A binder for a surface that mixes greasy side chains with charges and exposed backbone has a chemical problem to solve: it must cover the nonpolar patches without stranding the polar groups beside them. Our target, a TauD/TfdA family dioxygenase from Cytophagales, presents such a surface, made of loops and strands.

The target sequence: MNAELIKKEVAQNGFYYAEKVKQEEVEGVVAELGKTLFITDIIERDNGRILNSATDMFLHTDQPDANYLVWHCLKQAAQGGETVLVNIEEAFTDLSADHQECLKQIKLRLSLLSPQELTHPFYESGRFFYSPSLLLDEYSKDQNEAVSAFQTALERVPKKTIRLRKNDFFALDNTRLMHGRKSFQSATGRHLKRYLIQADGIENTGSMSLP

The starting design, a helical minibinder of 94 residues: LSMEERADRLRRDFNEAVRVRAEQNGLDDAVAEEKTESFFEEFSELSEETQEQVLDFNEAIREAASFAEAVERYEELDEEAEELGEILLGLFNP

Predicted starting complex, target first:
Amino acid sequence: MNAELIKKEVAQNGFYYAEKVKQEEVEGVVAELGKTLFITDIIERDNGRILNSATDMFLHTDQPDANYLVWHCLKQAAQGGETVLVNIEEAFTDLSADHQECLKQIKLRLSLLSPQELTHPFYESGRFFYSPSLLLDEYSKDQNEAVSAFQTALERVPKKTIRLRKNDFFALDNTRLMHGRKSFQSATGRHLKRYLIQADGIENTGSMSLP
Amino acid sequence: LSMEERADRLRRDFNEAVRVRAEQNGLDDAVAEEKTESFFEEFSELSEETQEQVLDFNEAIREAASFAEAVERYEELDEEAEELGEILLGLFNP
């Protein structure tokens, strides 16, 4: 496993997956992918984080500053906890031209604490940013219709499901893939380490299809 | 604003943010009250200087144009403020 292989596979397939990866190898590879913005220990047990629920997590992207999102699974729940992936472009290009153009004008808020005037575009130069939790309180009628059409399209596109297990390494293009997570058996010690990585952008090698 | 007024503003905004996040995850509104009380219990145990760092940080990240800018401000926090700072950063992602 090396950074050049990961960059190539993420560019072509949207993600890279490897089993039996030790922590030291993860740290070395992550440093070569780009600048690590932030590292989060995602632990079911409340460690002061509000996101550690065992319920389903809706499809979203993380913050658009991160080109790569990396998970290292330290422990998976006894049941469930699968990662769900969707190619955003498949949902987006399935829309009418009018809806596509409308979505290109849509902006989302940066954080649940940020004022709604502080925004980032849904679409910028072939890169996407979408989270239903970060939609603005008010959109025009046409914008609401376009968002609704996009949400419907997301339900219809093919989804890839991957169940990460102990020592699995997973990297994805955070600007082209949405991710979610299926519910999992509570109190079985689920623990992932998440790296948000900023890079110069991921080379777009044409159409991406989730294998 | 006084430190008390700044903390009251953060409490209201934090509670509302967690309430929205809890609703989006199919959780009870009681979760928001629990997380808000937990946050401010820990906040109340900090020195006045560290409390001010947390308030300054919250106000800075609410003006940040990107997550990367918010993280830069996070890296400036003293160790004693890091746990609460990370909770605030957590509201940028689900």

All structures here are models, and every effect on binding is computed from them rather than measured. Each variant edits the baseline, the best binder so far. Edits come in pairs, so neither alone can claim an outcome.

We begin with G90->P and L91->H. Binder G90 has no steady contact, while L91 rests on target L112 and L113 and hydrogen-bonds to L112, backbone to backbone. This binder is predicted to be a much weaker hit than the baseline. The model cannot place it reliably. Proline may distort the last helix, and histidine may be too polar for the leucines.

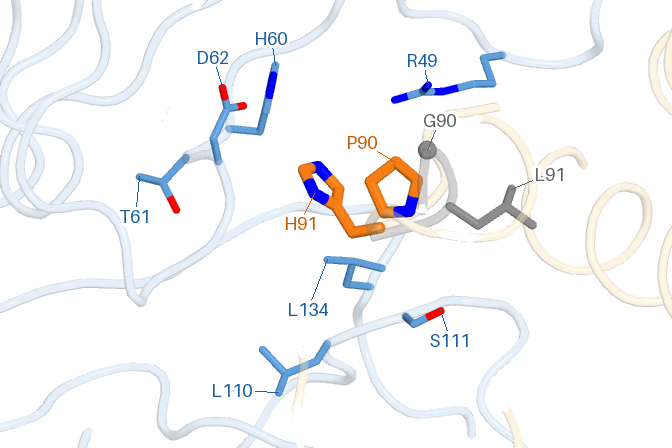
G90->P and L91->H near target L110, S111 and L134, with old side chains gray, new ones orange and target residues blue, as in every close-up. Only one of the repeated predictions is pictured each time, with dashes for its possible hydrogen bonds; the text follows the consensus of the predictions, so the two can differ.

Next come F67->M and F92->N. Binder F67 lies against target F38, Q63 and L196, and F92 against target Q63, L110 and S111. Upon these edits, the modelled complex forms far less readily. No trustworthy arrangement emerges, and losing both aromatic rings plausibly removes too much nonpolar surface.

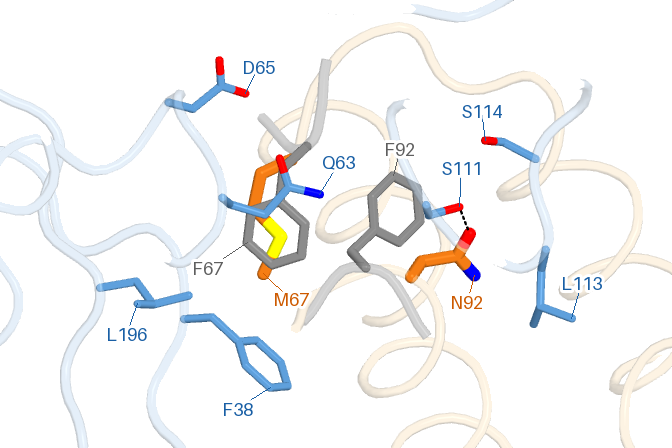
F67->M and F92->N near target F38, Q63, S111 and L196.

Consider E83->R and P94->G. Binder E83 has no lasting partner, and the terminal P94 touches target F58 and H60. Here's the takeaway: predicted binding deteriorates sharply. The binder's position becomes uncertain, so contacts cannot tell us whether the reversed charge or the floppier tail matters.

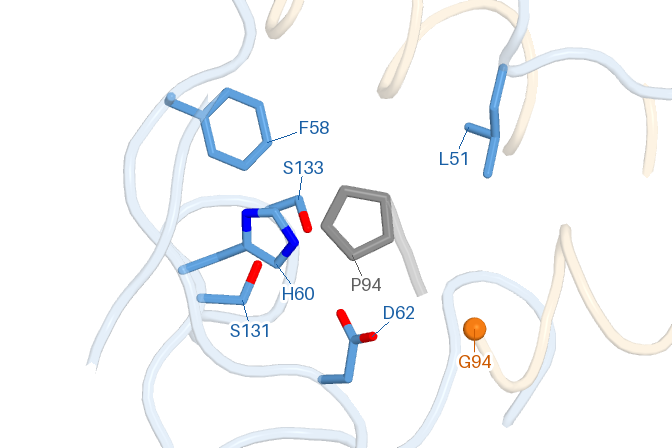
P94->G, overlaid on the baseline pose, near target F58, H60 and D62.

Now take K35->E and P94->A. Binder K35 forms a salt bridge with target D46, and P94 sits by target F58 and H60. Grafting these onto the baseline leaves its predicted grip about unchanged. E35 now leans on target R49, and A94 on target L112 and L134. Both positions seem able to trade partners, and proline is not essential at the tail.

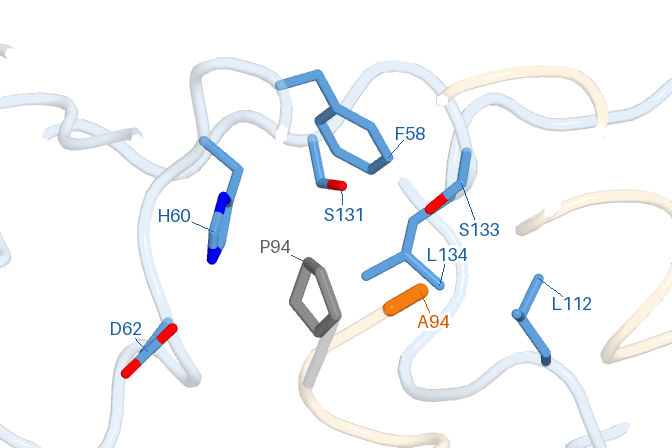
P94->A near target F58, H60, L112 and L134.

With E63->Y and E86->L, we replace a glutamate that grazes target L118 and another that touches target F38 and pairs with target R49. The result is a far weaker predicted hit. No dependable pose is found, though losing the charge partner for R49 may contribute.

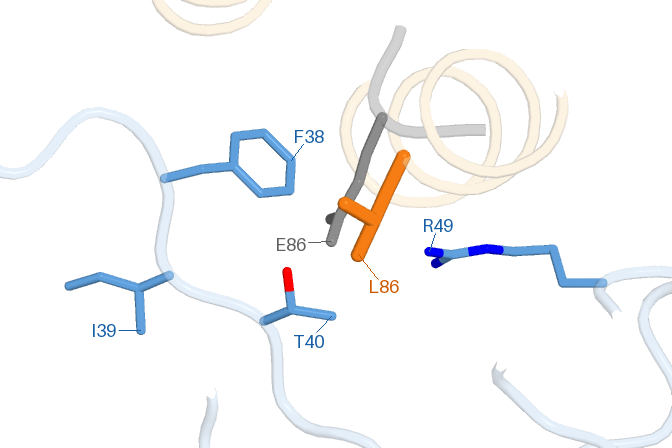
E86->L near target F38, T40 and R49.

K35->D and A65->R change the lysine paired with target D46 and an alanine that only brushes target L110. The modelled complex forms more readily, and this variant becomes the baseline. Binder D35 makes a salt bridge with target R49 and a hydrogen bond to the backbone of target I50, while R65 stays peripheral. Aspartate's shorter side chain may position its carboxylate for bonds that glutamate did not make.

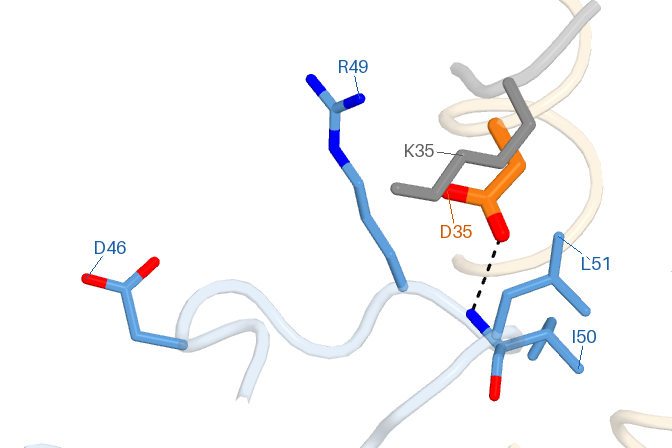
K35->D near target D46, R49 and I50.

We turn to V20->R and F92->Y. Binder V20 contacts target L112 and S133, while F92 touches target Q63, L110, S111 and L113. Predicted binding holds steady, so the baseline stays. R20 gains a salt bridge to target D137 and hydrogen bonds to target backbone, perhaps offset by repulsion from target R109. Y92 preserves most of the ring's packing.

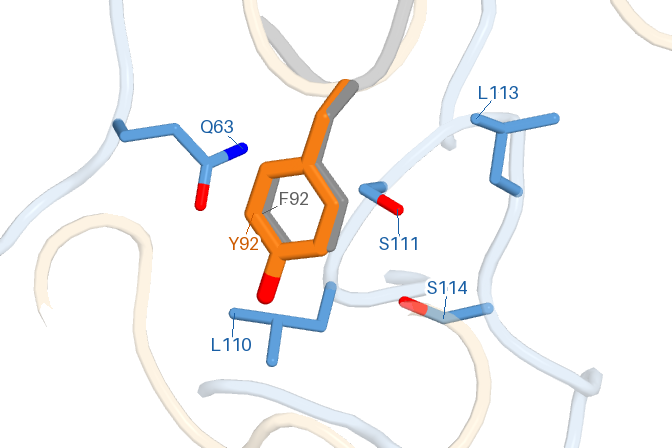
F92->Y near target Q63, L110 and S111.

Next are R62->K and L91->Y. In this baseline, binder R62 only skims target L113 through P115 and L118, and L91 rests on target L113. Grafting in the pair improves the predicted grip, and both edits are carried forward. K62 hydrogen-bonds to the backbone of target L113 and touches target P115. Y91 spans target L51, L112 and L113, with its backbone bonding to target S111 and L112. The broad ring probably covers the leucines while steadying those bonds.

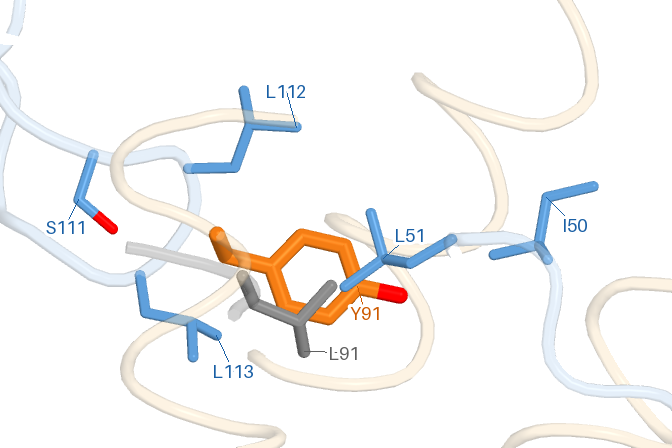
L91->Y near target L51, S111, L112 and L113.

F39->N alters a residue that grazes target R49, and K62->R replaces the lysine engaging target L113 and P115. This binder is predicted to be a much weaker hit. R62 makes only glancing contact, and binder Y91 loses its bond to target S111. Lysine may simply fit better, although removing F39 could also unsettle the binder's fold.

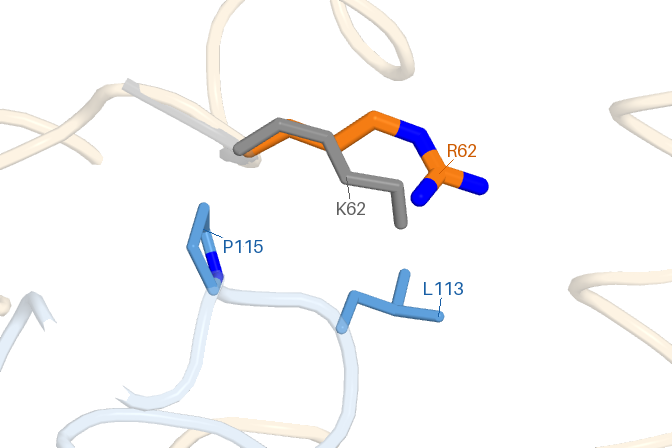
K62->R near target L113 and P115.

Now consider D35->G and L89->K. Binder D35 holds target R49 and I50, and L89 lies on target F38. The modelled complex forms much less readily. G35 keeps no steady contact, having no side chain to offer. K89 still reaches F38, but a charge is probably a poor neighbor for that ring.

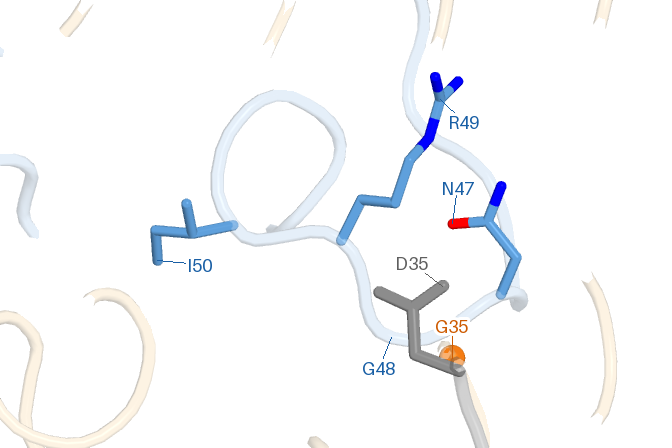
D35->G near target G48, R49 and I50.

S38->A changes a serine that brushes target R49, and F67->G removes the ring set among target L37, F38, Q63 and L196. The takeaway is that predicted binding deteriorates greatly. Binder A38 stays marginal, and G67 offers only a backbone hydrogen bond to target D65. The vacated nonpolar patch is the likely cost.

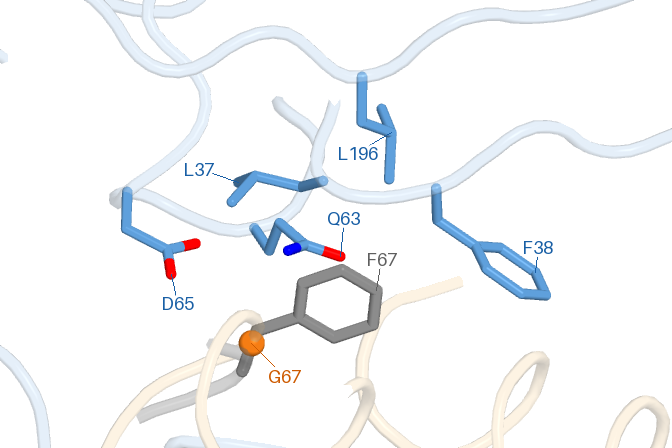
F67->G near target L37, F38, Q63 and L196.

Take F14->M and V20->L, where binder F14 hardly reaches target L113 and V20 presses on target L112. Grafting these in loosens the predicted grip. M14 remains marginal, and L20 leaves L112 and merely grazes target R109. Binder R21 approaches the like-charged target R49, and binder D35 loses its bond to target I50, which suggests an unfavorable shift of the interface.

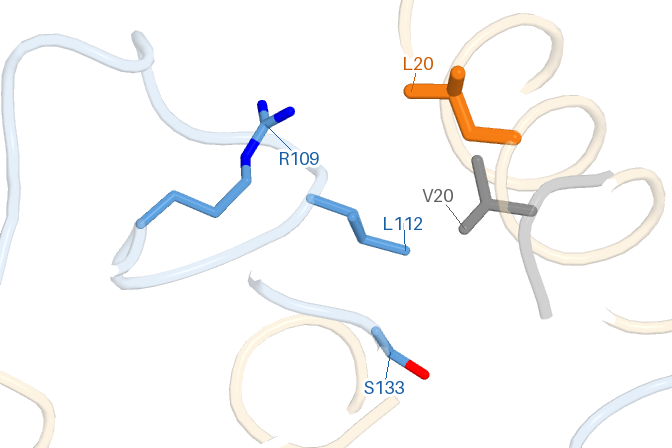
V20->L near target R109, L112 and S133.

F39->Y and R65->Q alter residues in faint contact with target R49 and L110, respectively. The prediction is a hit comparable to the baseline, which we keep. Both replacements stay at the rim. This hints that the earlier gain with D35 and R65 did not require arginine specifically.

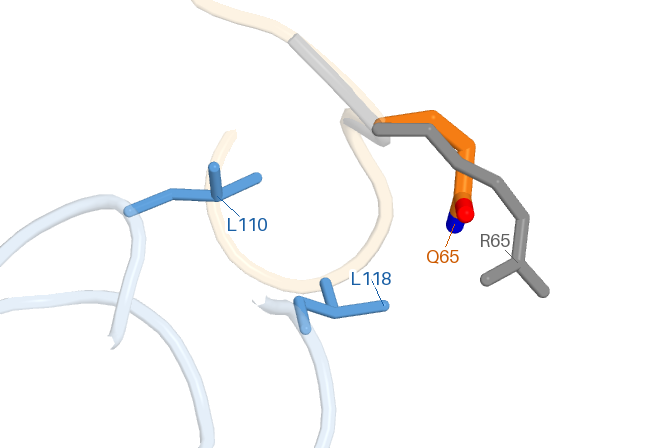
R65->Q near target L110 and L118.

Then come D13->F and R21->K. Binder D13 skims target L113, while R21 lies along target I50 and L51. The modelled complex forms less readily. F13 finds no firm contact, K21 retains only I50, and binder Y91 loses its backbone bonds to target S111 and L112. Arginine's longer reach may help to seat the binder.

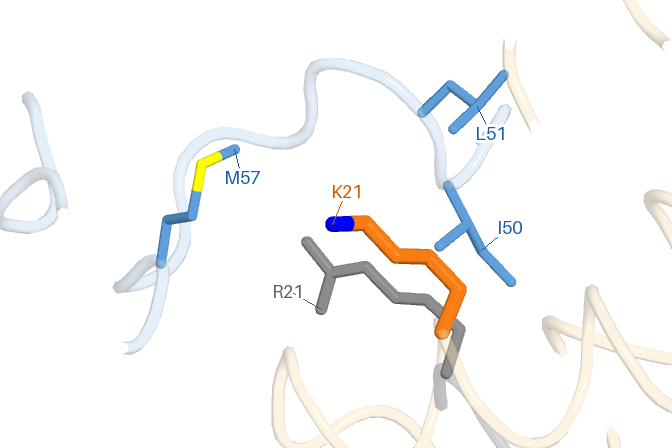
R21->K near target I50, L51 and M57.

With A17->V and D35->L, we edit an alanine touching target L112 and L113 and the aspartate bonded to target R49 and I50. Here predicted binding deteriorates. V17 keeps both leucines, but L35 only brushes target L51, and binder K62 lets go of target L113 and P115. Leucine can neither pair with arginine nor accept a side-chain hydrogen bond, a likely source of the loss.

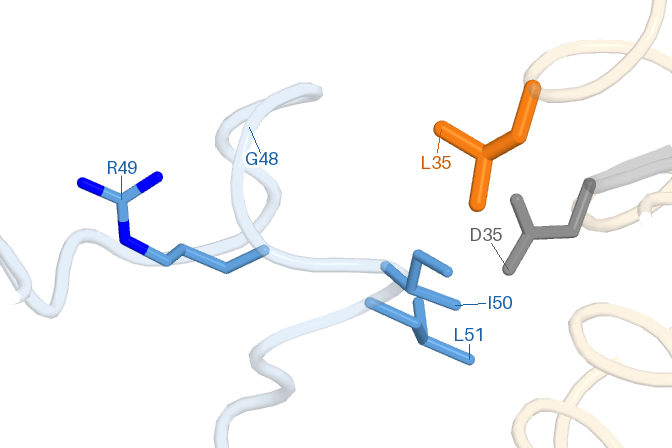
D35->L near target R49, I50 and L51.

Next we make F67->Y and Y91->K. Binder F67 covers target L37, F38, Q63 and L196, and Y91 covers target L51, L112 and L113. Grafting on this pair greatly loosens the predicted grip. Y67 retains the old contacts and adds target D65, whereas K91 keeps only L113 and loses the backbone bonds. That points toward position 91, without clearing the new hydroxyl at 67.

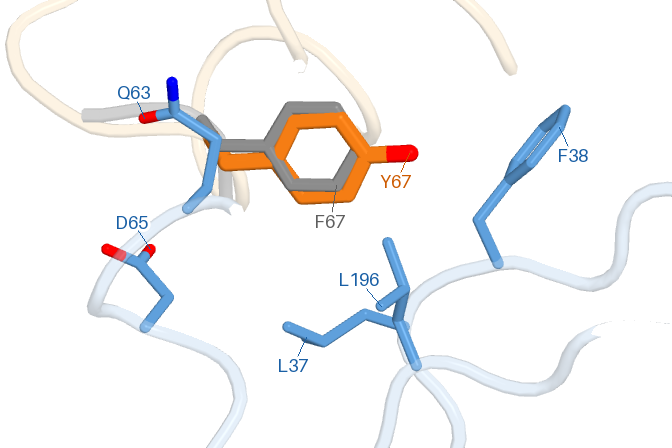
F67->Y near target L37, F38, D65 and L196.

Consider A68->H and V71->L. Binder A68 bonds through its backbone to target D65, and V71 touches target F38. This binder is a weaker predicted hit. Both larger side chains keep their partners and reach target L37, but binder F67 loses L37 and binder E86 loses F38. The added bulk seems to displace existing packing.

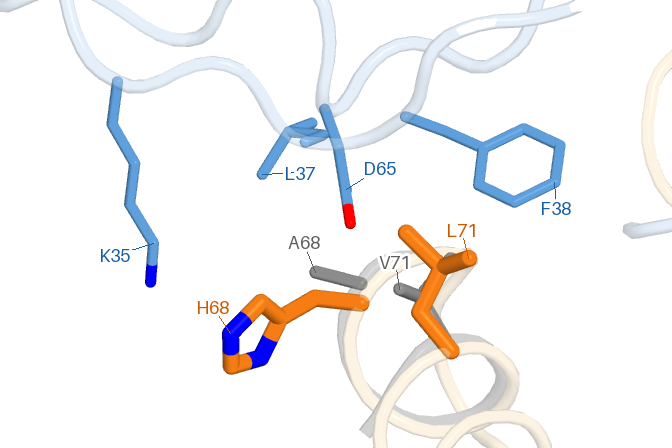
A68->H and V71->L near target L37, F38 and D65.

K62->F and F67->W replace the lysine at target L113 and P115 and the ring at target L37, F38, Q63 and L196. The modelled complex forms far less readily. F62 touches target S114 and P115 but loses the hydrogen bond. W67 keeps its neighbors, yet binder D35 loses its bond to target I50 and binder E42 its salt bridge to target R49. The larger rings may push the binder out of register.

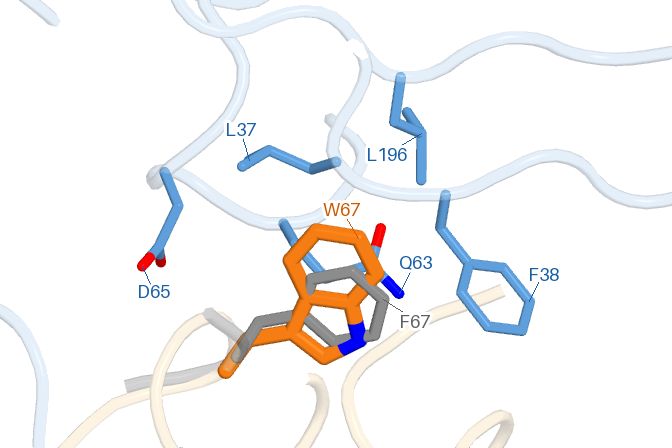
F67->W near target L37, F38, Q63 and L196.

The best design therefore carries K35->D, R62->K, A65->R and L91->Y. It is predicted to bind better than the starting design, and its interface is modelled with confidence.

Its sequence: LSMEERADRLRRDFNEAVRVRAEQNGLDDAVAEEDTESFFEEFSELSEETQEQVLDFNEAIKEARSFAEAVERYEELDEEAEELGEILLGYFNP

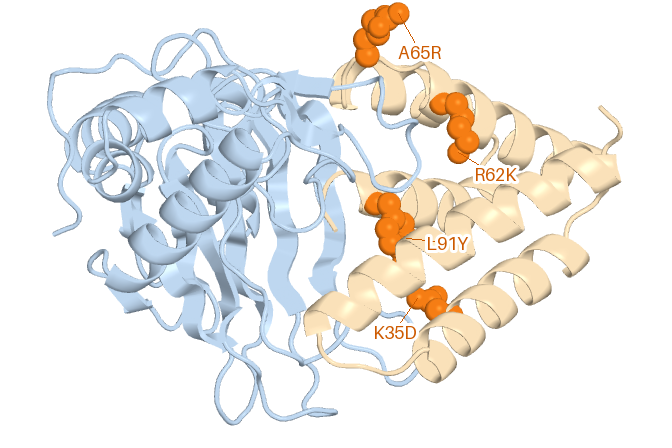
The final complex, with the target pale blue, the binder pale orange and the side chains that differ from the start as orange spheres.

What does this target want? The predictions favor nonpolar cover in two places. Target L51, L112 and L113 suit tyrosine at binder position 91, supported by A17, V20 and R21, with an aromatic ring at 92 beside target Q63 and L110. Target L37, F38 and L196 suit phenylalanine at binder position 67, with V71, Y74 and L89 around F38.

Among the polar contacts, the predictions favor aspartate at binder position 35 for target R49 and the I50 backbone, and lysine at 62 for the target L113 backbone. Binder positions 65 and 94 appear to allow some variation.

With the caution that every edit had a partner, the predictions argue against removing the rings at binder positions 67 and 92, putting histidine or lysine at 91, stripping away the acids facing target R49, breaking the last helix with proline, and adding bulk around target L37 and F38.